User: A tryptophan stands out among the loops of this target site, a DUF1499 domain-containing protein from Actinomycetes. How does an 82-residue minibinder meet it?
Target: MARSFEQQLTIPLPPEQVSAQVQRVLMALPKAGNVFVNPPRITADLSMGAFSWGEKLLVHLTQVPGGTQAVVRSECSFPLQLVDYGKNRKNVEKIVAGLQLPPGPAGPPVG
Starting binder: GLEDLFNEFVSIVENGKFSESSQYRIKKKLKNLVIEQGLSKDAVLNFFKRLLSVLESKGDDGPDYKAARDFLKINIADLEAQ

Here is the predicted structure of the unmutated complex.
Amino acid sequence: MARSFEQQLTIPLPPEQVSAQVQRVLMALPKAGNVFVNPPRITADLSMGAFSWGEKLLVHLTQVPGGTQAVVRSECSFPLQLVDYGKNRKNVEKIVAGLQLPPGPAGPPVG
Amino acid sequence: GLEDLFNEFVSIVENGKFSESSQYRIKKKLKNLVIEQGLSKDAVLNFFKRLLSVLESKGDDGPDYKAARDFLKINIADLEAQ
């Protein structure tokens, strides 16, 4: 919605592998911090910038037939922000895209 | 509180210290006050509008004053659009 956005996907991997990939994706986001694993949830905070007051990110993992269902959510952390101008959608789409990419090559560094 | 943050904002601008890092700090402090004290949208709008009025009354065209007025105008417009 205007203060939040979420998207669901199923990843054909066990929950522990999906959790590891979620952590890598969240840790790679610019301005992301406080990455916290508290099964079945992984959370992170996006710090504010010139044009945002910050967002809270949440990924909820559930084991399902065929793999792991992930619900990816981004929501405004500033109570007075009612309209996010698409920021939460952009955040979620970045995370979902990262979860659909194959792992990087076996070489340091990634990226 | 909010009055202390008001005085801090004016002081930063008057002392030529209104930078991107100052803007970030002010936004962070204001966000925390809103959460801690349950400040309304109108209270925050009044805070920004009072600041803008004070800075405009000084008539200073220096870069810190201009940046501060722009910062305030952007945030006022953003809150009013919501």

Expert: That tryptophan is the target's W53, and binder K27 and K31 on helix 2 lie against it. Binder V34, I35 and V44 meet a second target loop around F78, P79 and L80. All structures and outcomes here are model predictions, untested by experiment.

User: The first step makes K31→F and F48→Y in the binder. What happens?

Expert: It is a predicted gain, and this becomes the current lead. F31 gives up lysine's hydrogen bonds to target W53 and S77 but stays against both and F78, adding M48. Binder Y48, on helix 3, now reaches W53, as do L30 and F71, while the binder's terminal Q82 loses some contact. Aromatic rings plausibly suit this greasy patch, though neither mutation can be credited alone.

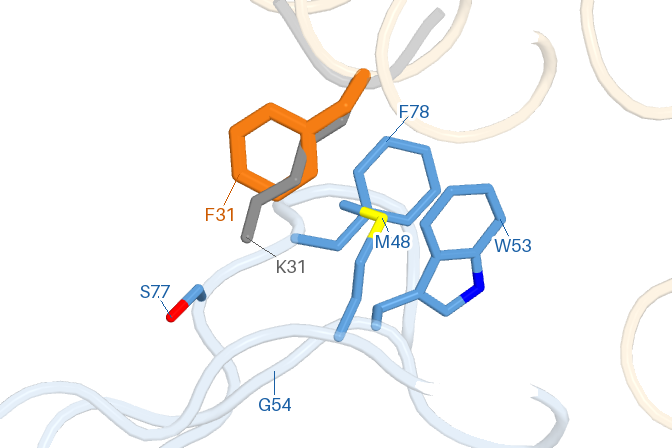
K31→F beside target M48, W53, G54, S77 and F78, with the old side chain gray, the new one orange and the target's residues blue. These views use one predicted model apiece and draw its polar contacts as dashes; the discussion ignores those that don't recur across predictions.

User: What about K27→S with L79→E?

Expert: The variant scores far below the current lead, with no reliable placement on the target. Binder K27 lay along target M48 and W53 and hydrogen-bonded to the backbone of G49, A50 and S52, a reach serine lacks. Glutamate also puts a charge where binder L79, on helix 4, met the target's nonpolar L80. Either could hurt.

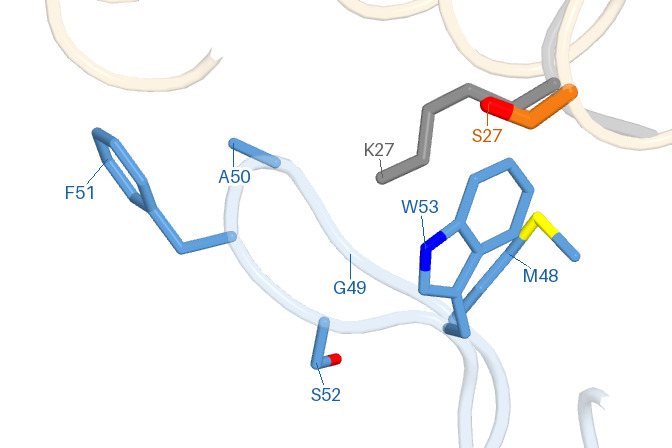
K27→S laid onto the earlier pose, near target M48, G49, A50, S52 and W53.

User: And R50→K with A68→S?

Expert: The score is essentially unchanged, so neither is kept. These binder positions, on helices 3 and 4, make no lasting target contact before or after. Binder D70 and I74 pick up target F51 without evident benefit.

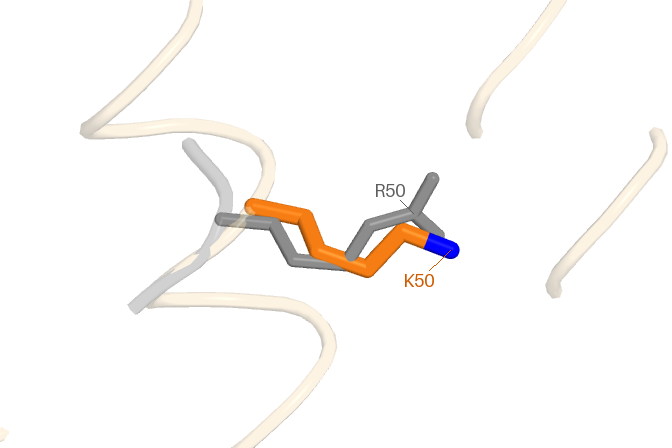
R50→K, with no target residue close enough to draw.

User: How do Q37→K and I74→P fare?

Expert: They bring a large predicted loss. Position 37 stays off the interface. Binder I74 rested against target Y85, which proline only grazes, and binder L79 loses target L80. Proline lacks the backbone NH a helix needs, so it may distort helix 4.

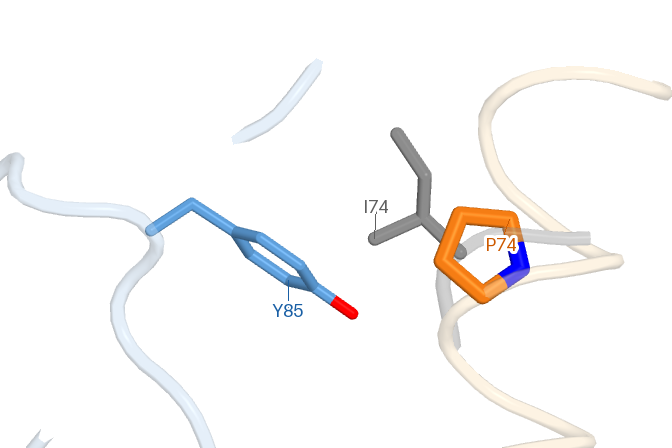
I74→P beside target Y85.

User: Suppose the mutations are K27→M and N46→D.

Expert: That design is inferior by the score. Methionine keeps target W53 but loses M48 and lysine's backbone hydrogen bonds, while binder E20 and Q23 gain contact with target A50. Position 46, on helix 3, is away from the target in both forms, and the pair's effects can't be separated.

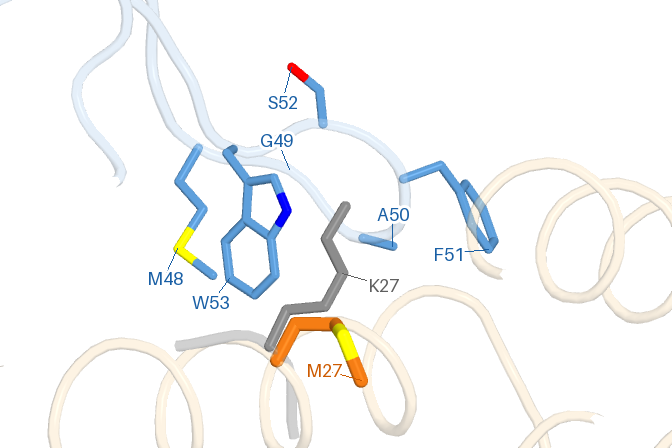
K27→M with target M48, W53 and the loop between them.

User: What if K27→M comes with A81→S?

Expert: This is expected to be a much weaker binder than the current lead. M27 again keeps only target W53, and binder Q23 gains A50. Position 81, on helix 4, has no persistent target contact either way, so the contacts don't explain the size of the drop.

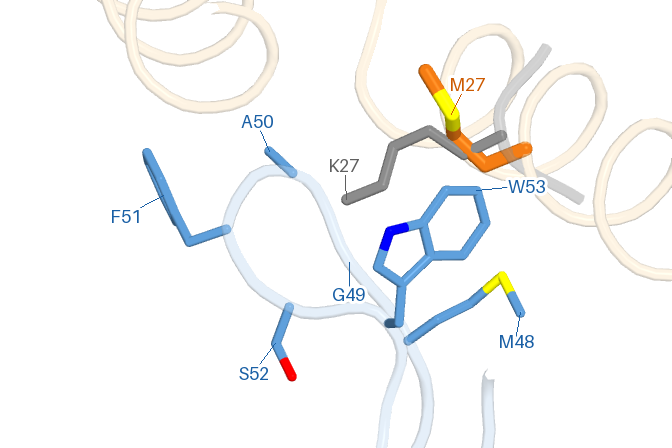
K27→M near target M48, G49, A50, F51, S52 and W53.

User: What do V34→I and Y48→N do?

Expert: They score far below the current lead, and the complex becomes uncertain. Binder V34 sat against target F78 and L80, where isoleucine might crowd. Asparagine removes the binder ring that met target W53, another plausible cost.

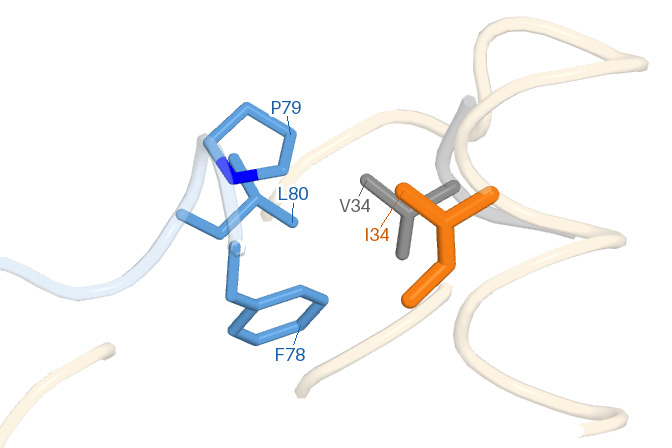
V34→I beside target F78, P79 and L80.

User: And K27→M together with F31→K?

Expert: The predicted loss is large, with no dependable binding arrangement. Binder position 27 loses the amine that bonded to the target backbone, while position 31 trades its ring among target M48, W53, S77 and F78 for the original lysine. Together they may leave too little holding helix 2.

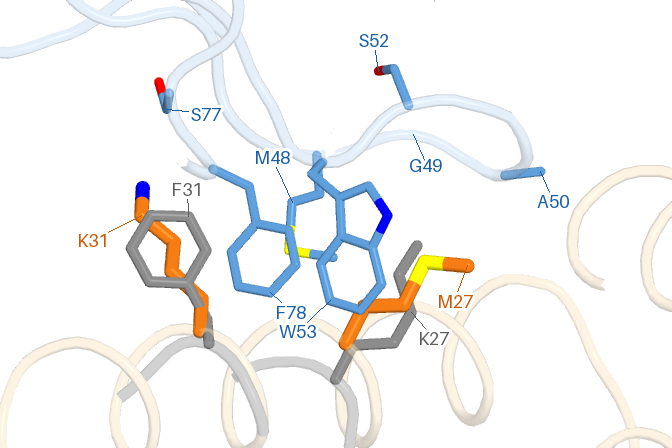
K27→M and F31→K near target M48, W53, S77 and F78.

User: How about K27→M with A68→S?

Expert: This is expected to be a much stronger binder, and it becomes the current lead. M27 retains target W53 and loses M48 and the backbone bonds, as before. Now, though, binder Q23 hydrogen-bonds to the backbone of target A50, E20 meets A50 and F51, and S68 brushes F51. Neither mutation improved the design with other partners, so the benefit may lie in the combination, perhaps through a better seating of that target loop.

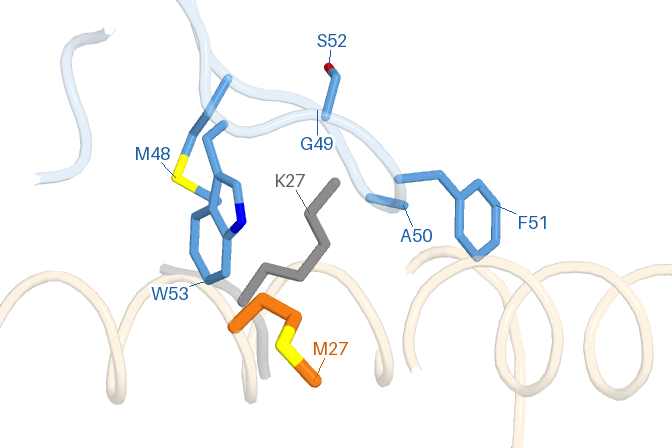
K27→M alongside the target loop from M48 to W53.

User: From there, what do F31→H and L39→D give?

Expert: A design far inferior by the score, whose position on the target is unresolved. Histidine is smaller and more polar than binder F31, probably a poor match for target M48, W53 and F78. Aspartate adds a charge where L39, in a binder loop, skimmed target L80.

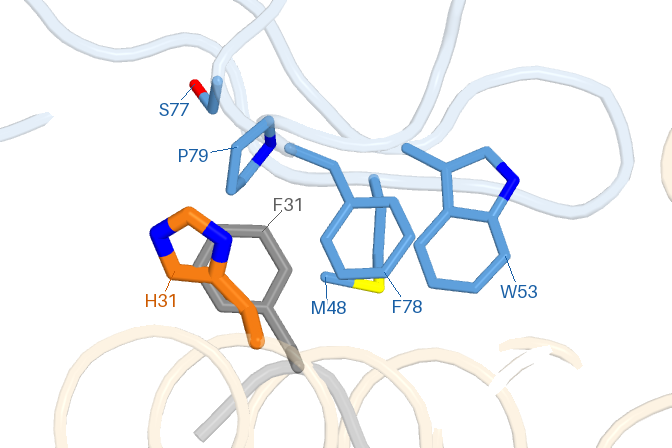
F31→H among target M48, W53, S77, F78 and P79.

User: What about F31→M and I74→L?

Expert: They score far below the current lead. M31 still touches target M48, W53 and F78 but loses S77, and L74 keeps isoleucine's contact with target Y85. So modest a change hardly explains the result, though a flexible chain may fill the space less well than a flat ring.

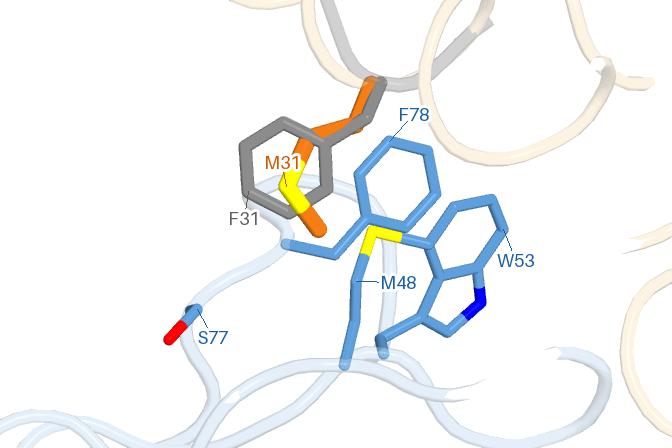
F31→M with target M48, W53, S77 and F78.

User: And D78→L with L79→E, on helix 4?

Expert: A large predicted loss follows, and no trustworthy complex emerges. Binder D78 hydrogen-bonded to the backbone of target L82 and V83, which leucine's side chain cannot do. Binder L79 nestled against target L80 and L82, unlikely neighbours for a charge. The swap probably mismatches both spots.

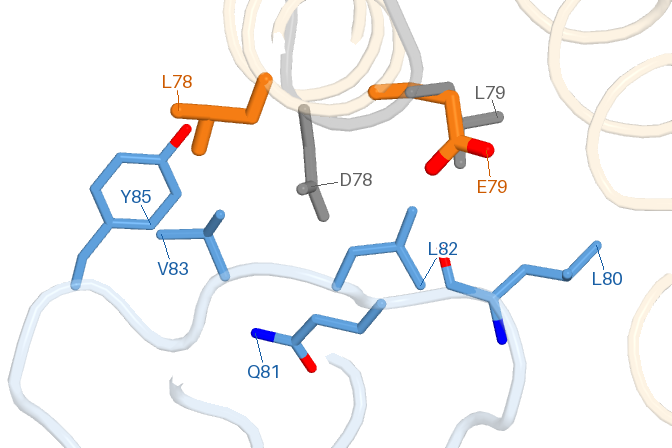
D78→L and L79→E laid onto the earlier pose, near target L80, Q81, L82, V83 and Y85.

User: What comes of E20→N and S68→E?

Expert: The variant is expected to be a far weaker binder, with its docking in doubt. Binder E20 lay against target A50 and F51, and the shorter asparagine may fall short. Glutamate brings bulk and charge where the small S68 just reached F51.

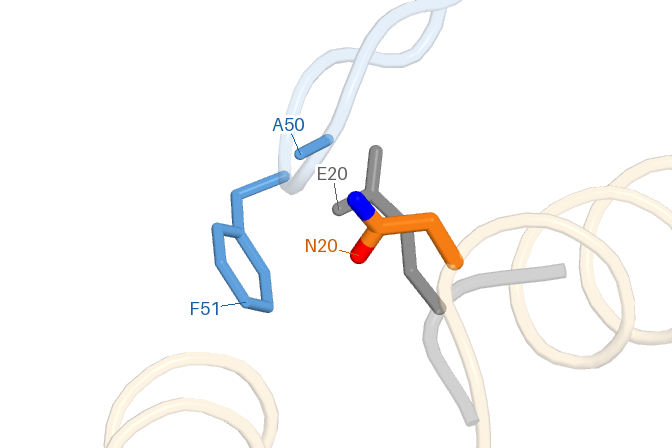
E20→N beside target A50 and F51.

User: How do Q23→Y and V34→L turn out?

Expert: They are much inferior by the score, leaving the binding mode unclear. Tyrosine removes the binder amide that bonded to target A50's backbone. Leucine changes the shape presented to target F78, P79 and L80. Both larger replacements for V34 have come with losses, hinting at tight space, although each had a companion mutation.

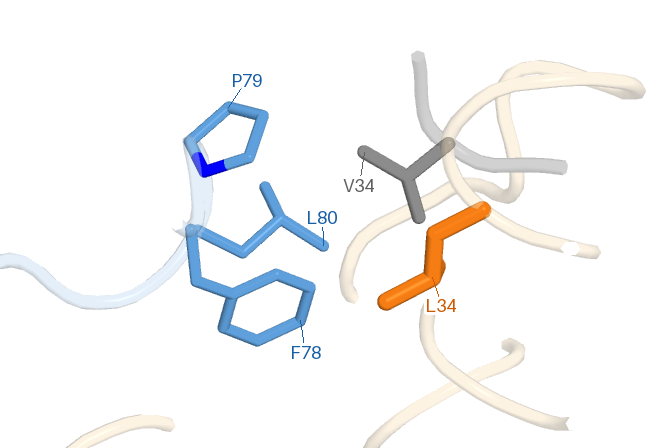
V34→L near target F78, P79 and L80.

User: And Q23→F with F31→A?

Expert: That scores far below the current lead, without a convincing fit. Phenylalanine at 23 cannot make glutamine's hydrogen bond to target A50. Alanine at 31 removes the ring between target M48, W53 and F78, probably leaving a gap.

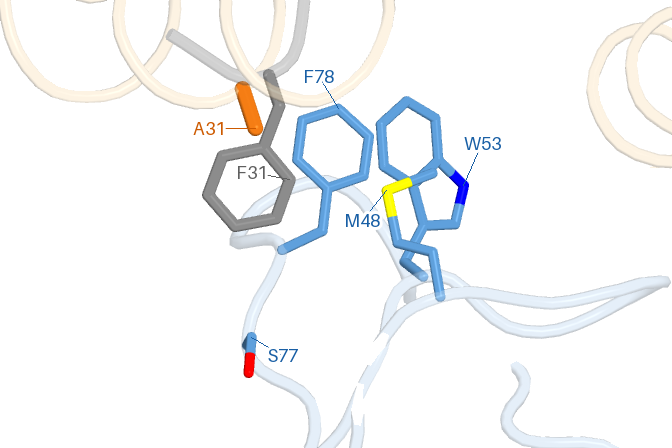
F31→A with target M48, W53, S77 and F78.

User: What about A67→G and D78→N?

Expert: The predicted loss is large, and the binder's placement is unreliable. Glycine removes the methyl that touched target F51 and may loosen helix 4. Asparagine resembles D78 in size but is neutral, so it may accept hydrogen bonds from the backbone of target L82 and V83 less well.

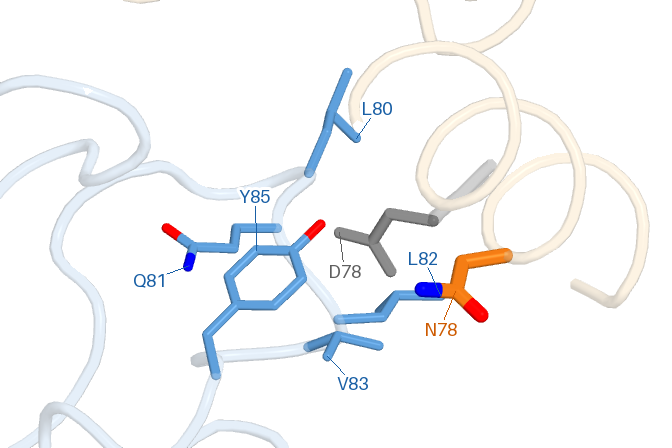
D78→N near target L80, Q81, L82, V83 and Y85.

User: Suppose M27→R is paired with F31→V.

Expert: The result is expected to be a much weaker binder, with no settled orientation. Both binder residues rested on target W53. Arginine brings a bulky charged group, while valine is probably too short to span target M48, W53, S77 and F78 as the ring did.

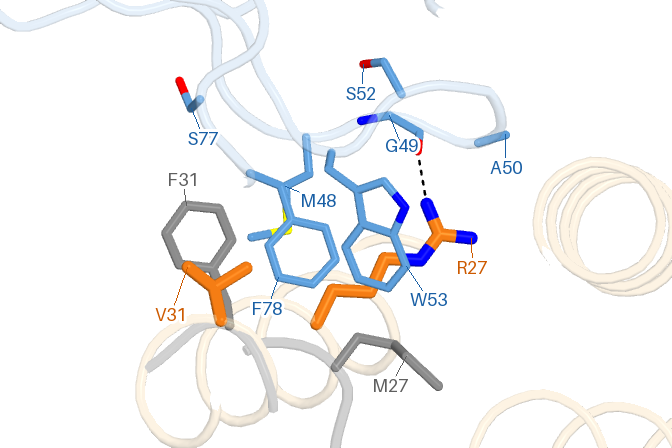
M27→R and F31→V near target M48, W53, S77 and F78.

User: What do F31→Y and L39→M do?

Expert: They are far inferior by the score, and the modelled complex is doubtful. Tyrosine keeps the ring, but its hydroxyl may not fit among target M48, W53 and F78. Binder L39 had only glancing contact with target L80, though methionine could still contribute to the drop.

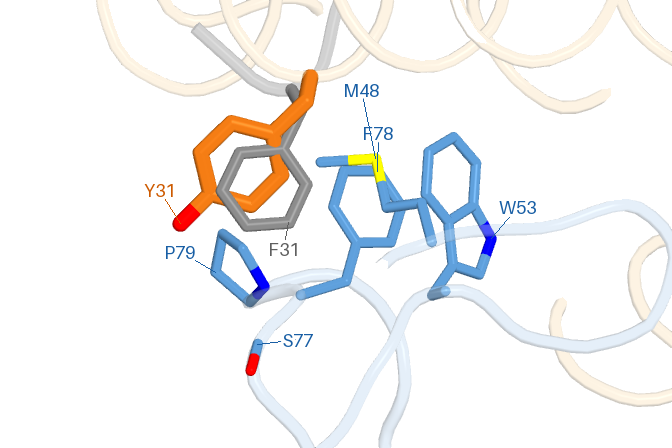
F31→Y among target M48, W53, S77, F78 and P79.

User: And K28→E with S68→A?

Expert: It is a large predicted loss, with no well-defined docking. Binder K28 lay along target M48, and glutamate shortens that side chain and reverses its charge. Alanine undoes the serine at the edge of target F51. Either might be responsible.

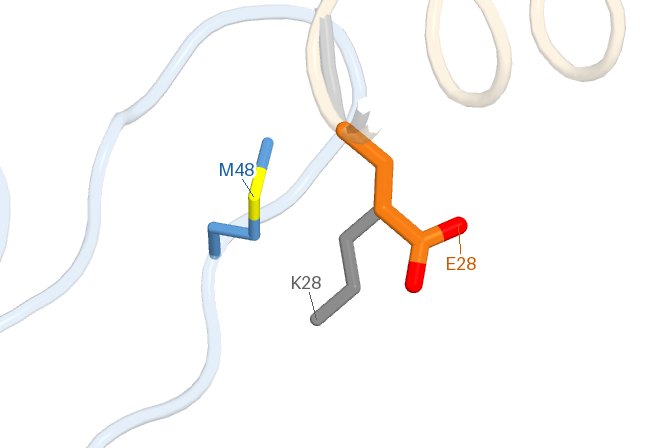
K28→E laid onto the earlier pose, beside target M48.

User: Which design is best overall?

Expert: The one carrying K27→M, K31→F, F48→Y and A68→S. It scores far above the start, and its interface is predicted with confidence.
Final binder: GLEDLFNEFVSIVENGKFSESSQYRIMKKLFNLVIEQGLSKDAVLNFYKRLLSVLESKGDDGPDYKASRDFLKINIADLEAQ

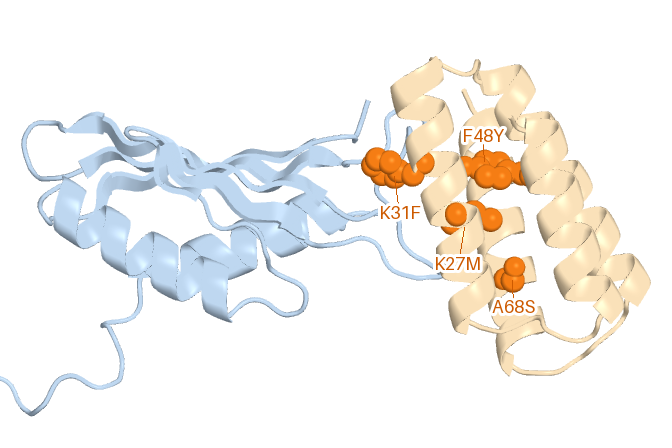
The whole final complex, target pale blue and binder pale orange, with side chains that differ from the start as orange spheres.

User: So what does this target want from a binder?

Expert: The predictions favor a largely nonpolar cradle for target W53, formed by binder M27, L30, F31, Y48 and F71, with N75 adding a hydrogen bond. Phenylalanine at 31 is central, also reaching target M48, S77 and F78. Methionine at 27 is favored only in its pairing with serine at 68.

Around this core, they favor nonpolar side chains at binder V34, I35, V44 and L79 for the target stretch from F78 to L82, and at I74 for target Y85. Binder Y24 and K28 cover target M48, while E20 and A67 meet F51. Polar groups belong where the target offers backbone: binder Q23 at A50, and D78 at L82 and V83.

The predictions argue against replacing F31, enlarging V34, putting a charge at 79, removing the amide at 23 or carboxylate at 78, and placing proline or glycine in helix 4. Since every mutation came with a partner, each of these preferences is an inference.